Mutations in a nanobody designed against ribose-5-phosphate isomerase A

Target, ribose-5-phosphate isomerase A from Pyrococcus horikoshii: MNVEEMKKIAAKEALKFIEDDMVIGLGTGSTTAYFIKLLGEKLKRGEISDIVGVPTSYQAKLLAIEHDIPIASLDQVDAIDVAVDGADEVDPNLNLIKGRGAALTMEKIIEYRAGTFIVLVDERKLVDYLCQKMPVPIEVIPQAWKAIIEELSIFNAKAELRMGVNKDGPVITDNGNFIIDAKFPRIDDPLDMEIELNTIPGVIENGIFADIADIVIVGTREGVKKLER

Starting nanobody, numbered sequentially along the chain: QVQLVETGGGLVQPGGSLRLSCTASGFTFQYTDMYWVRQAPGKGLEWLSEIDVTGKYISYADSVKGRFTISRDNAKNTLYLQMNSLQPDDTAVYFCAKESPSGVGTPFGLDYWGQGTQVTVSS

All structures are computed rather than measured, so every effect on binding is a prediction.

In the first trial, Q30G+E50S+D52E is predicted to leave binding about unchanged, and the starting design remains the running best. The longer E52 keeps the salt bridge to target K133, while the small S50 nearly loses target V3. Binder D33 gains packing against target R124, but binder Y31 and Y57 lose their hydrogen bonds to the target.

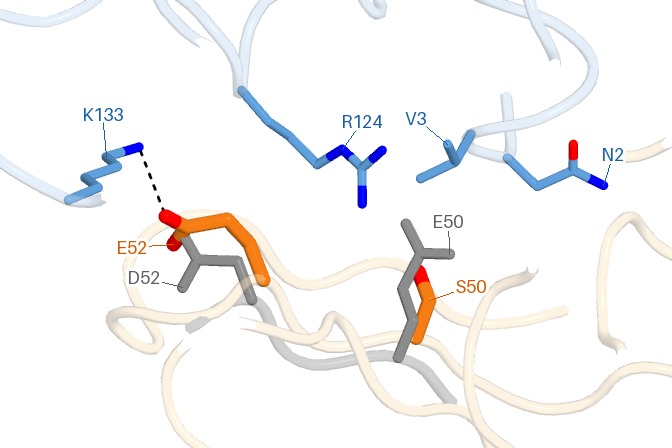
D52E and E50S with target N2, V3, R124 and K133, showing old side chains in gray, new ones in orange and target residues in blue. The close-ups each come from a single predicted structure, whose polar contacts are dashed; the discussion ignores those that don't recur across predictions.

T28S+Q30R+Y57W is modelled as probably tighter than the running best and is carried forward. In CDR1, R30 adds a salt bridge to target E160, while S28 makes no lasting contact. In CDR2, W57 keeps a hydrogen bond to target E123, gives up target R221, and extends its larger ring to the hydrophobic target residues V3 and M6. Either R30 or W57 could account for the gain.

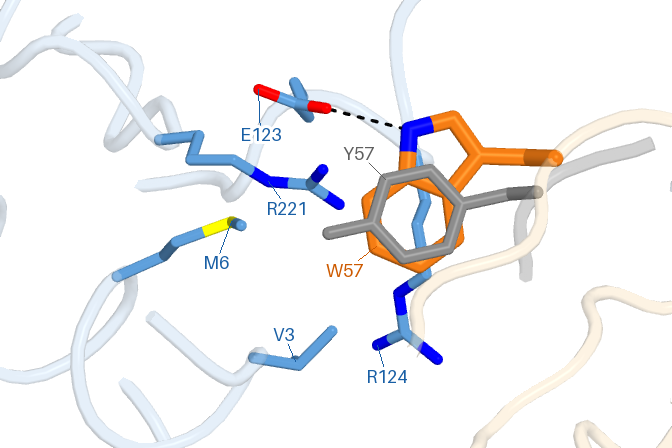
Y57W with target V3, M6, E123, R124 and R221.

W57Y+V104G+F108L is expected to leave the binder holding the target far less tightly and is dropped. The complex cannot be modelled reliably, so its contacts are unknown. Restoring Y57 may forfeit the tryptophan's extra packing, but the starting design docks with that tyrosine, and binder V104 and F108 only graze the target. The size of the loss is unexplained.

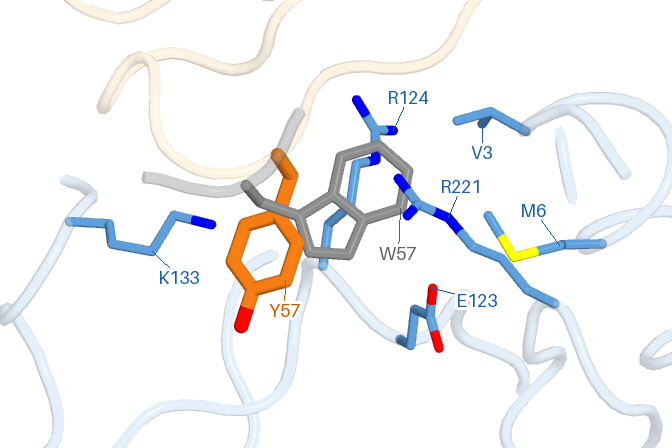
W57Y with target V3, M6, E123, R124, K133 and R221.

The T54D+G103S+G109R variant is predicted to bind about as well as the running best and is not kept. D54 adds a salt bridge to target K133, while S103 and R109 contribute little contact. That lysine already pairs with binder D52, which may limit the value of a second carboxylate.

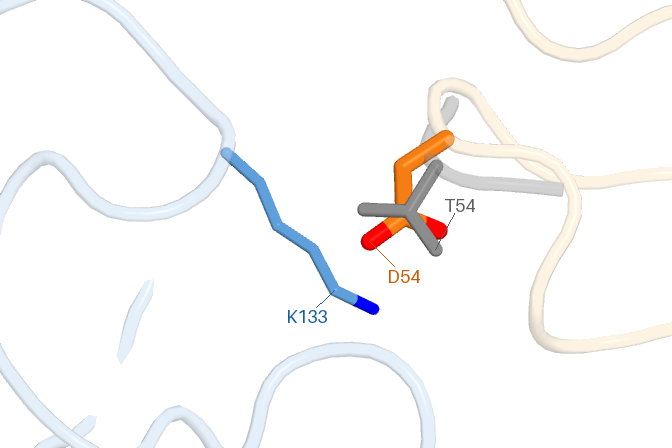
T54D with target K133.

In the calculations, P101Q+S102Y+V104G leaves binding essentially unchanged, so the running best stands. Within CDR3, Q101 hydrogen-bonds to the backbones of target S30 and R100, Y102 rests against target Q59, and G104 brushes target Y34. Binder Y31 and E99 lose some packing, possibly offsetting the gains.

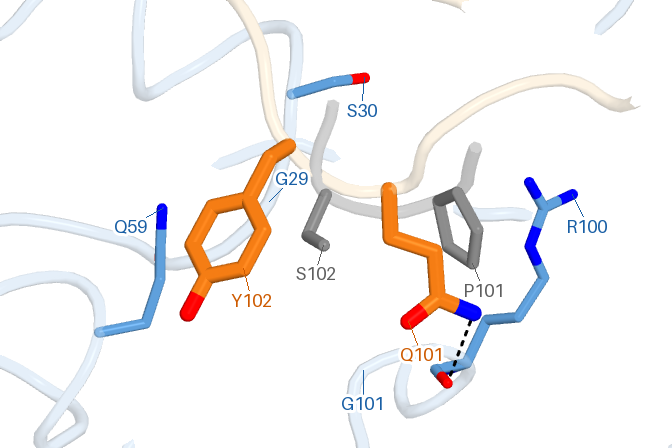
P101Q and S102Y with target G29, S30, Q59, R100 and G101.

The prediction flags E50L+G55S+S100N as probably tighter, making it the new running best. L50 gives up a hydrogen bond to the backbone of target V3 but still lies against that valine, which plausibly suits a nonpolar neighbor better. S55 and N100 make little or no contact, although binder P101 and S102 gain backbone hydrogen bonds to target S30 and Q59, respectively. No single mutation can be credited.

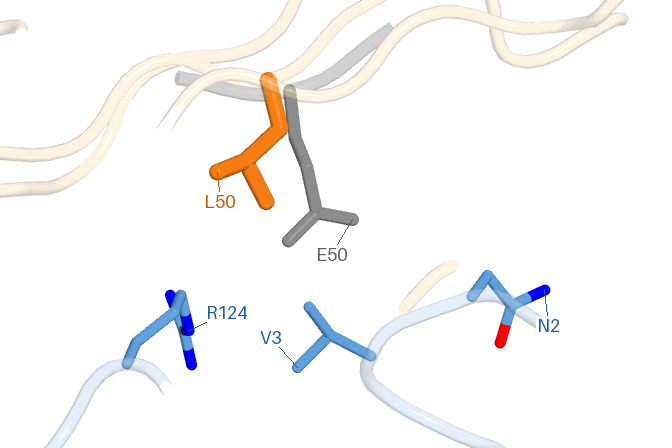
E50L with target N2, V3 and R124.

With L50E+W57F+G103Y, the binder is expected to hold the target much less tightly, and the mutations are discarded. F57 lacks the indole NH and loses the hydrogen bond to target E123, along with packing on target V3, M6 and R221. E50 also slips away from target V3. Y103 gains contacts with target A33 and K37, apparently without compensating.

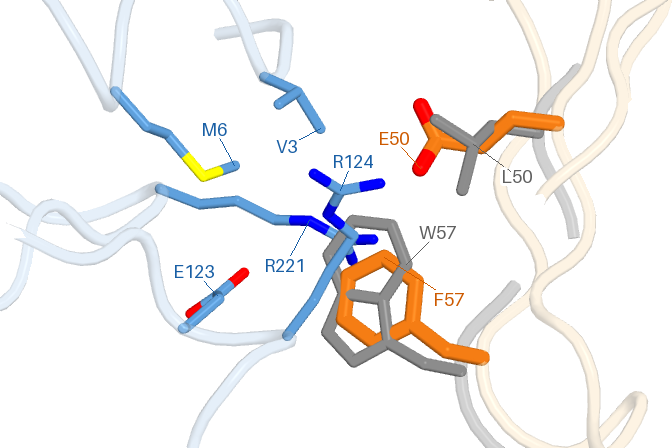
W57F and L50E with target V3, M6, E123, R124 and R221.

The R30W+S102L+F108H variant is predicted to bind worse and is set aside. W30 removes a like-charge approach to target K158 but also the salt bridge to target E160. L102 trades a backbone hydrogen bond to target Q59 for packing on target G101, and H108 remains peripheral. The lost polar bonds may contribute, as may reduced packing by binder W57.

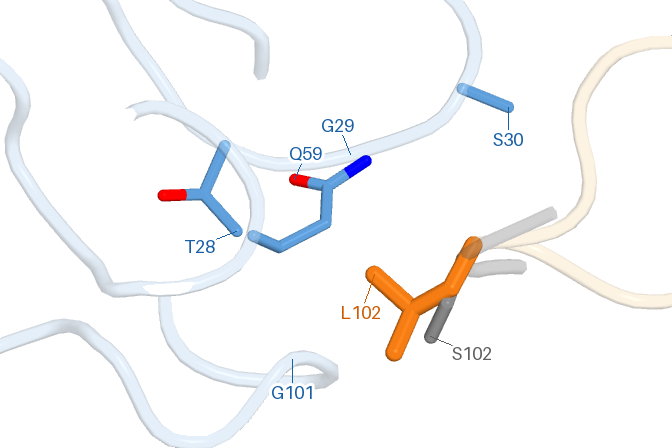
S102L with target T28, G29, S30, Q59 and G101.

In the calculations, K56S strengthens binding slightly and joins the running best. The original lysine has no persistent partner, whereas S56 hydrogen-bonds to target K133. The benefit probably comes from this bond, from removing a positive charge near the target's lysine, or from both.

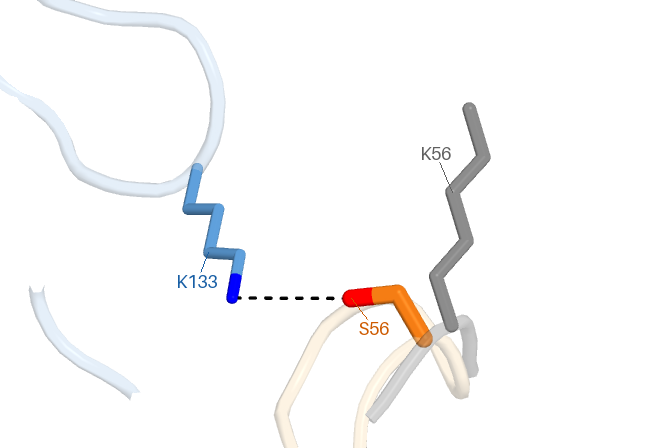
K56S with target K133.

T32D+T54W+V104D is modelled as probably far looser than the running best and is dropped. No reliable binding arrangement emerges. Beforehand, T32 grazes target R100, T54 lies against target K133, and V104 sits on target A33 and Y34. A carboxylate on that largely nonpolar patch and a bulky ring at binder position 54 are both plausible causes.

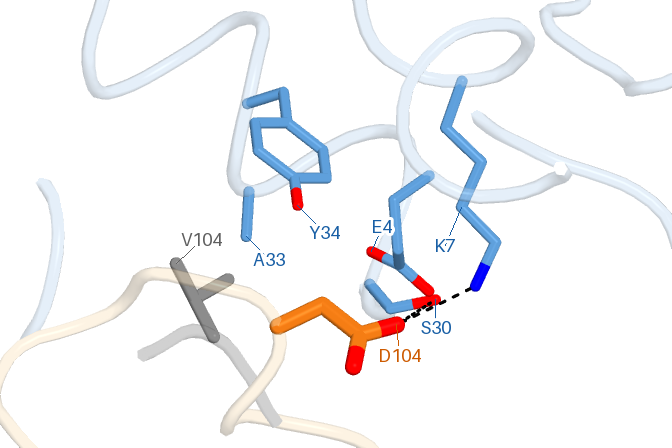
V104D with target E4, K7, S30, A33 and Y34.

V53Y is expected to leave the binder far less tightly bound and is not kept. V53 fits against target K133 and M134, but with tyrosine there the nanobody cannot be placed with confidence. The lone mutation isolates the effect, and the likeliest reason is that the site lacks room for an aromatic ring.

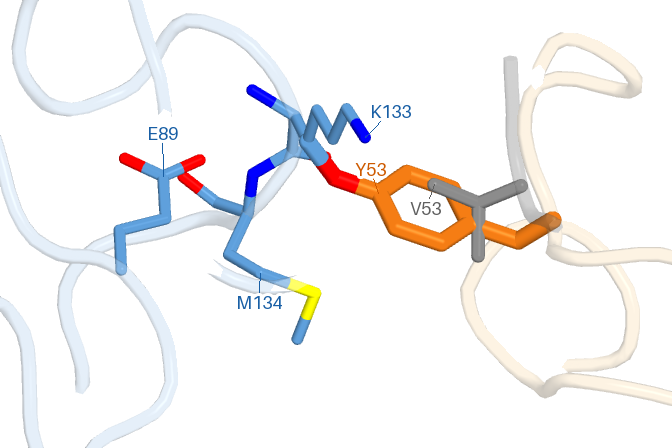
V53Y with target E89, K133 and M134.

The D52E+V53L+S102Y variant is predicted to bind worse and is discarded. E52 and L53 keep their predecessors' partners, and Y102 adds contacts with target R100 and G101. However, binder V2 and Y112 lose target V165, and binder Y31 loses target K183. The larger side chains may shift how the nanobody sits.

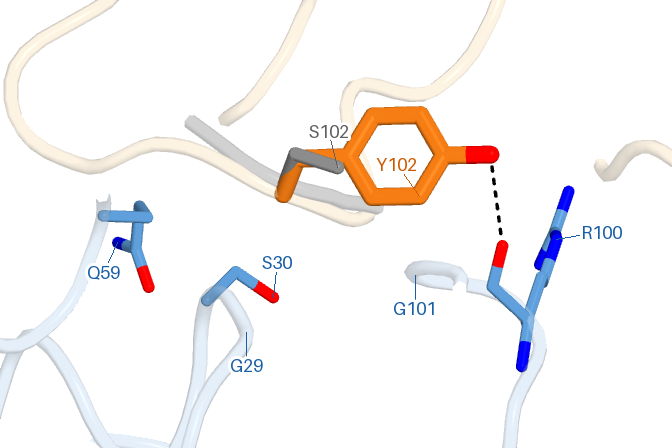
S102Y with target G29, S30, Q59, R100 and G101.

In the calculations, Y31V weakens binding, so the tyrosine stays. V31 retains the backbone hydrogen bond to target R100 and packing on target M134 and P135, but no longer reaches target K183. Binder V2, V53 and T54 also lose contacts, suggesting that this CDR1 ring helps seat the surrounding interface.

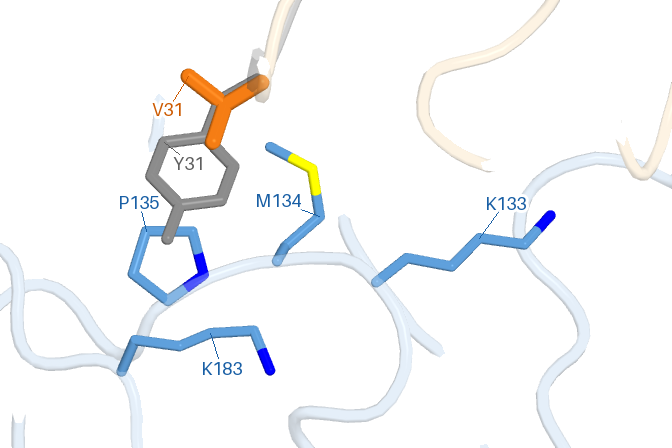
Y31V with target K133, M134, P135 and K183.

The prediction flags E99A as probably looser than the running best, and it is not adopted. E99 in CDR3 forms salt bridges with target R100 and R124, whereas the short, uncharged alanine engages neither. Losing this charge pairing is the likely cause.

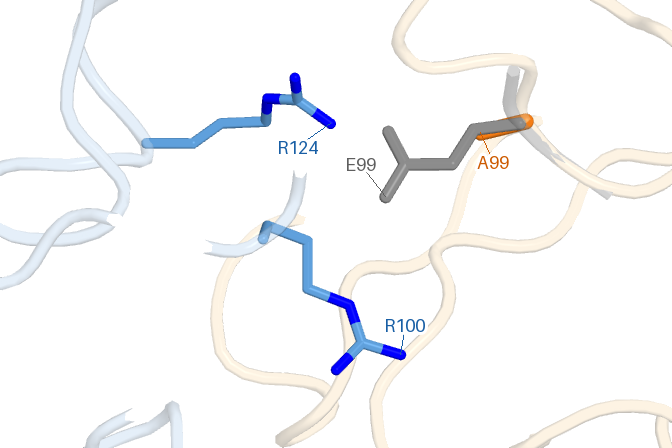
E99A with target R100 and R124.

The overall best design carries T28S+Q30R+E50L+G55S+K56S+Y57W+S100N. Its interface is modelled with confidence, and it is predicted to bind far better than the start.

Final sequence: QVQLVETGGGLVQPGGSLRLSCTASGFSFRYTDMYWVRQAPGKGLEWLSLIDVTSSWISYADSVKGRFTISRDNAKNTLYLQMNSLQPDDTAVYFCAKENPSGVGTPFGLDYWGQGTQVTVSS

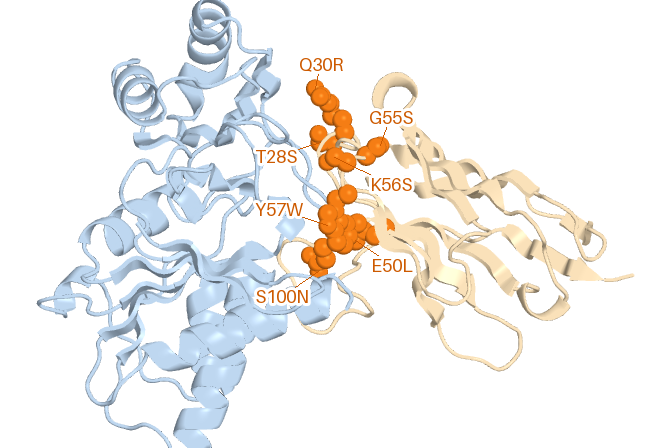
The final complex, with the target in pale blue, the binder in pale orange and side chains that differ from the start as orange spheres.

The predictions favor a binder that meets this target's basic residues with acids: E99 for target R100 and R124, D33 for target R124, and D52 for target K133. Around that lysine, they favor compact binder residues, namely V53, T54 and a neutral, hydrogen-bonding S56. An aromatic Y31 should span target M134, P135 and K183.

On evidence from combined mutations only, they also favor W57 across target V3, M6 and E123, nonpolar L50 against target V3, positive R30 near target E160, and uncharged V104 at target A33 and Y34. The clearest changes to avoid in the binder are a large ring at position 53, a smaller side chain at 31 and loss of the acid at 99. Replacing W57, or adding bulk at 54 together with acids at 32 and 104, also accompanies large predicted losses.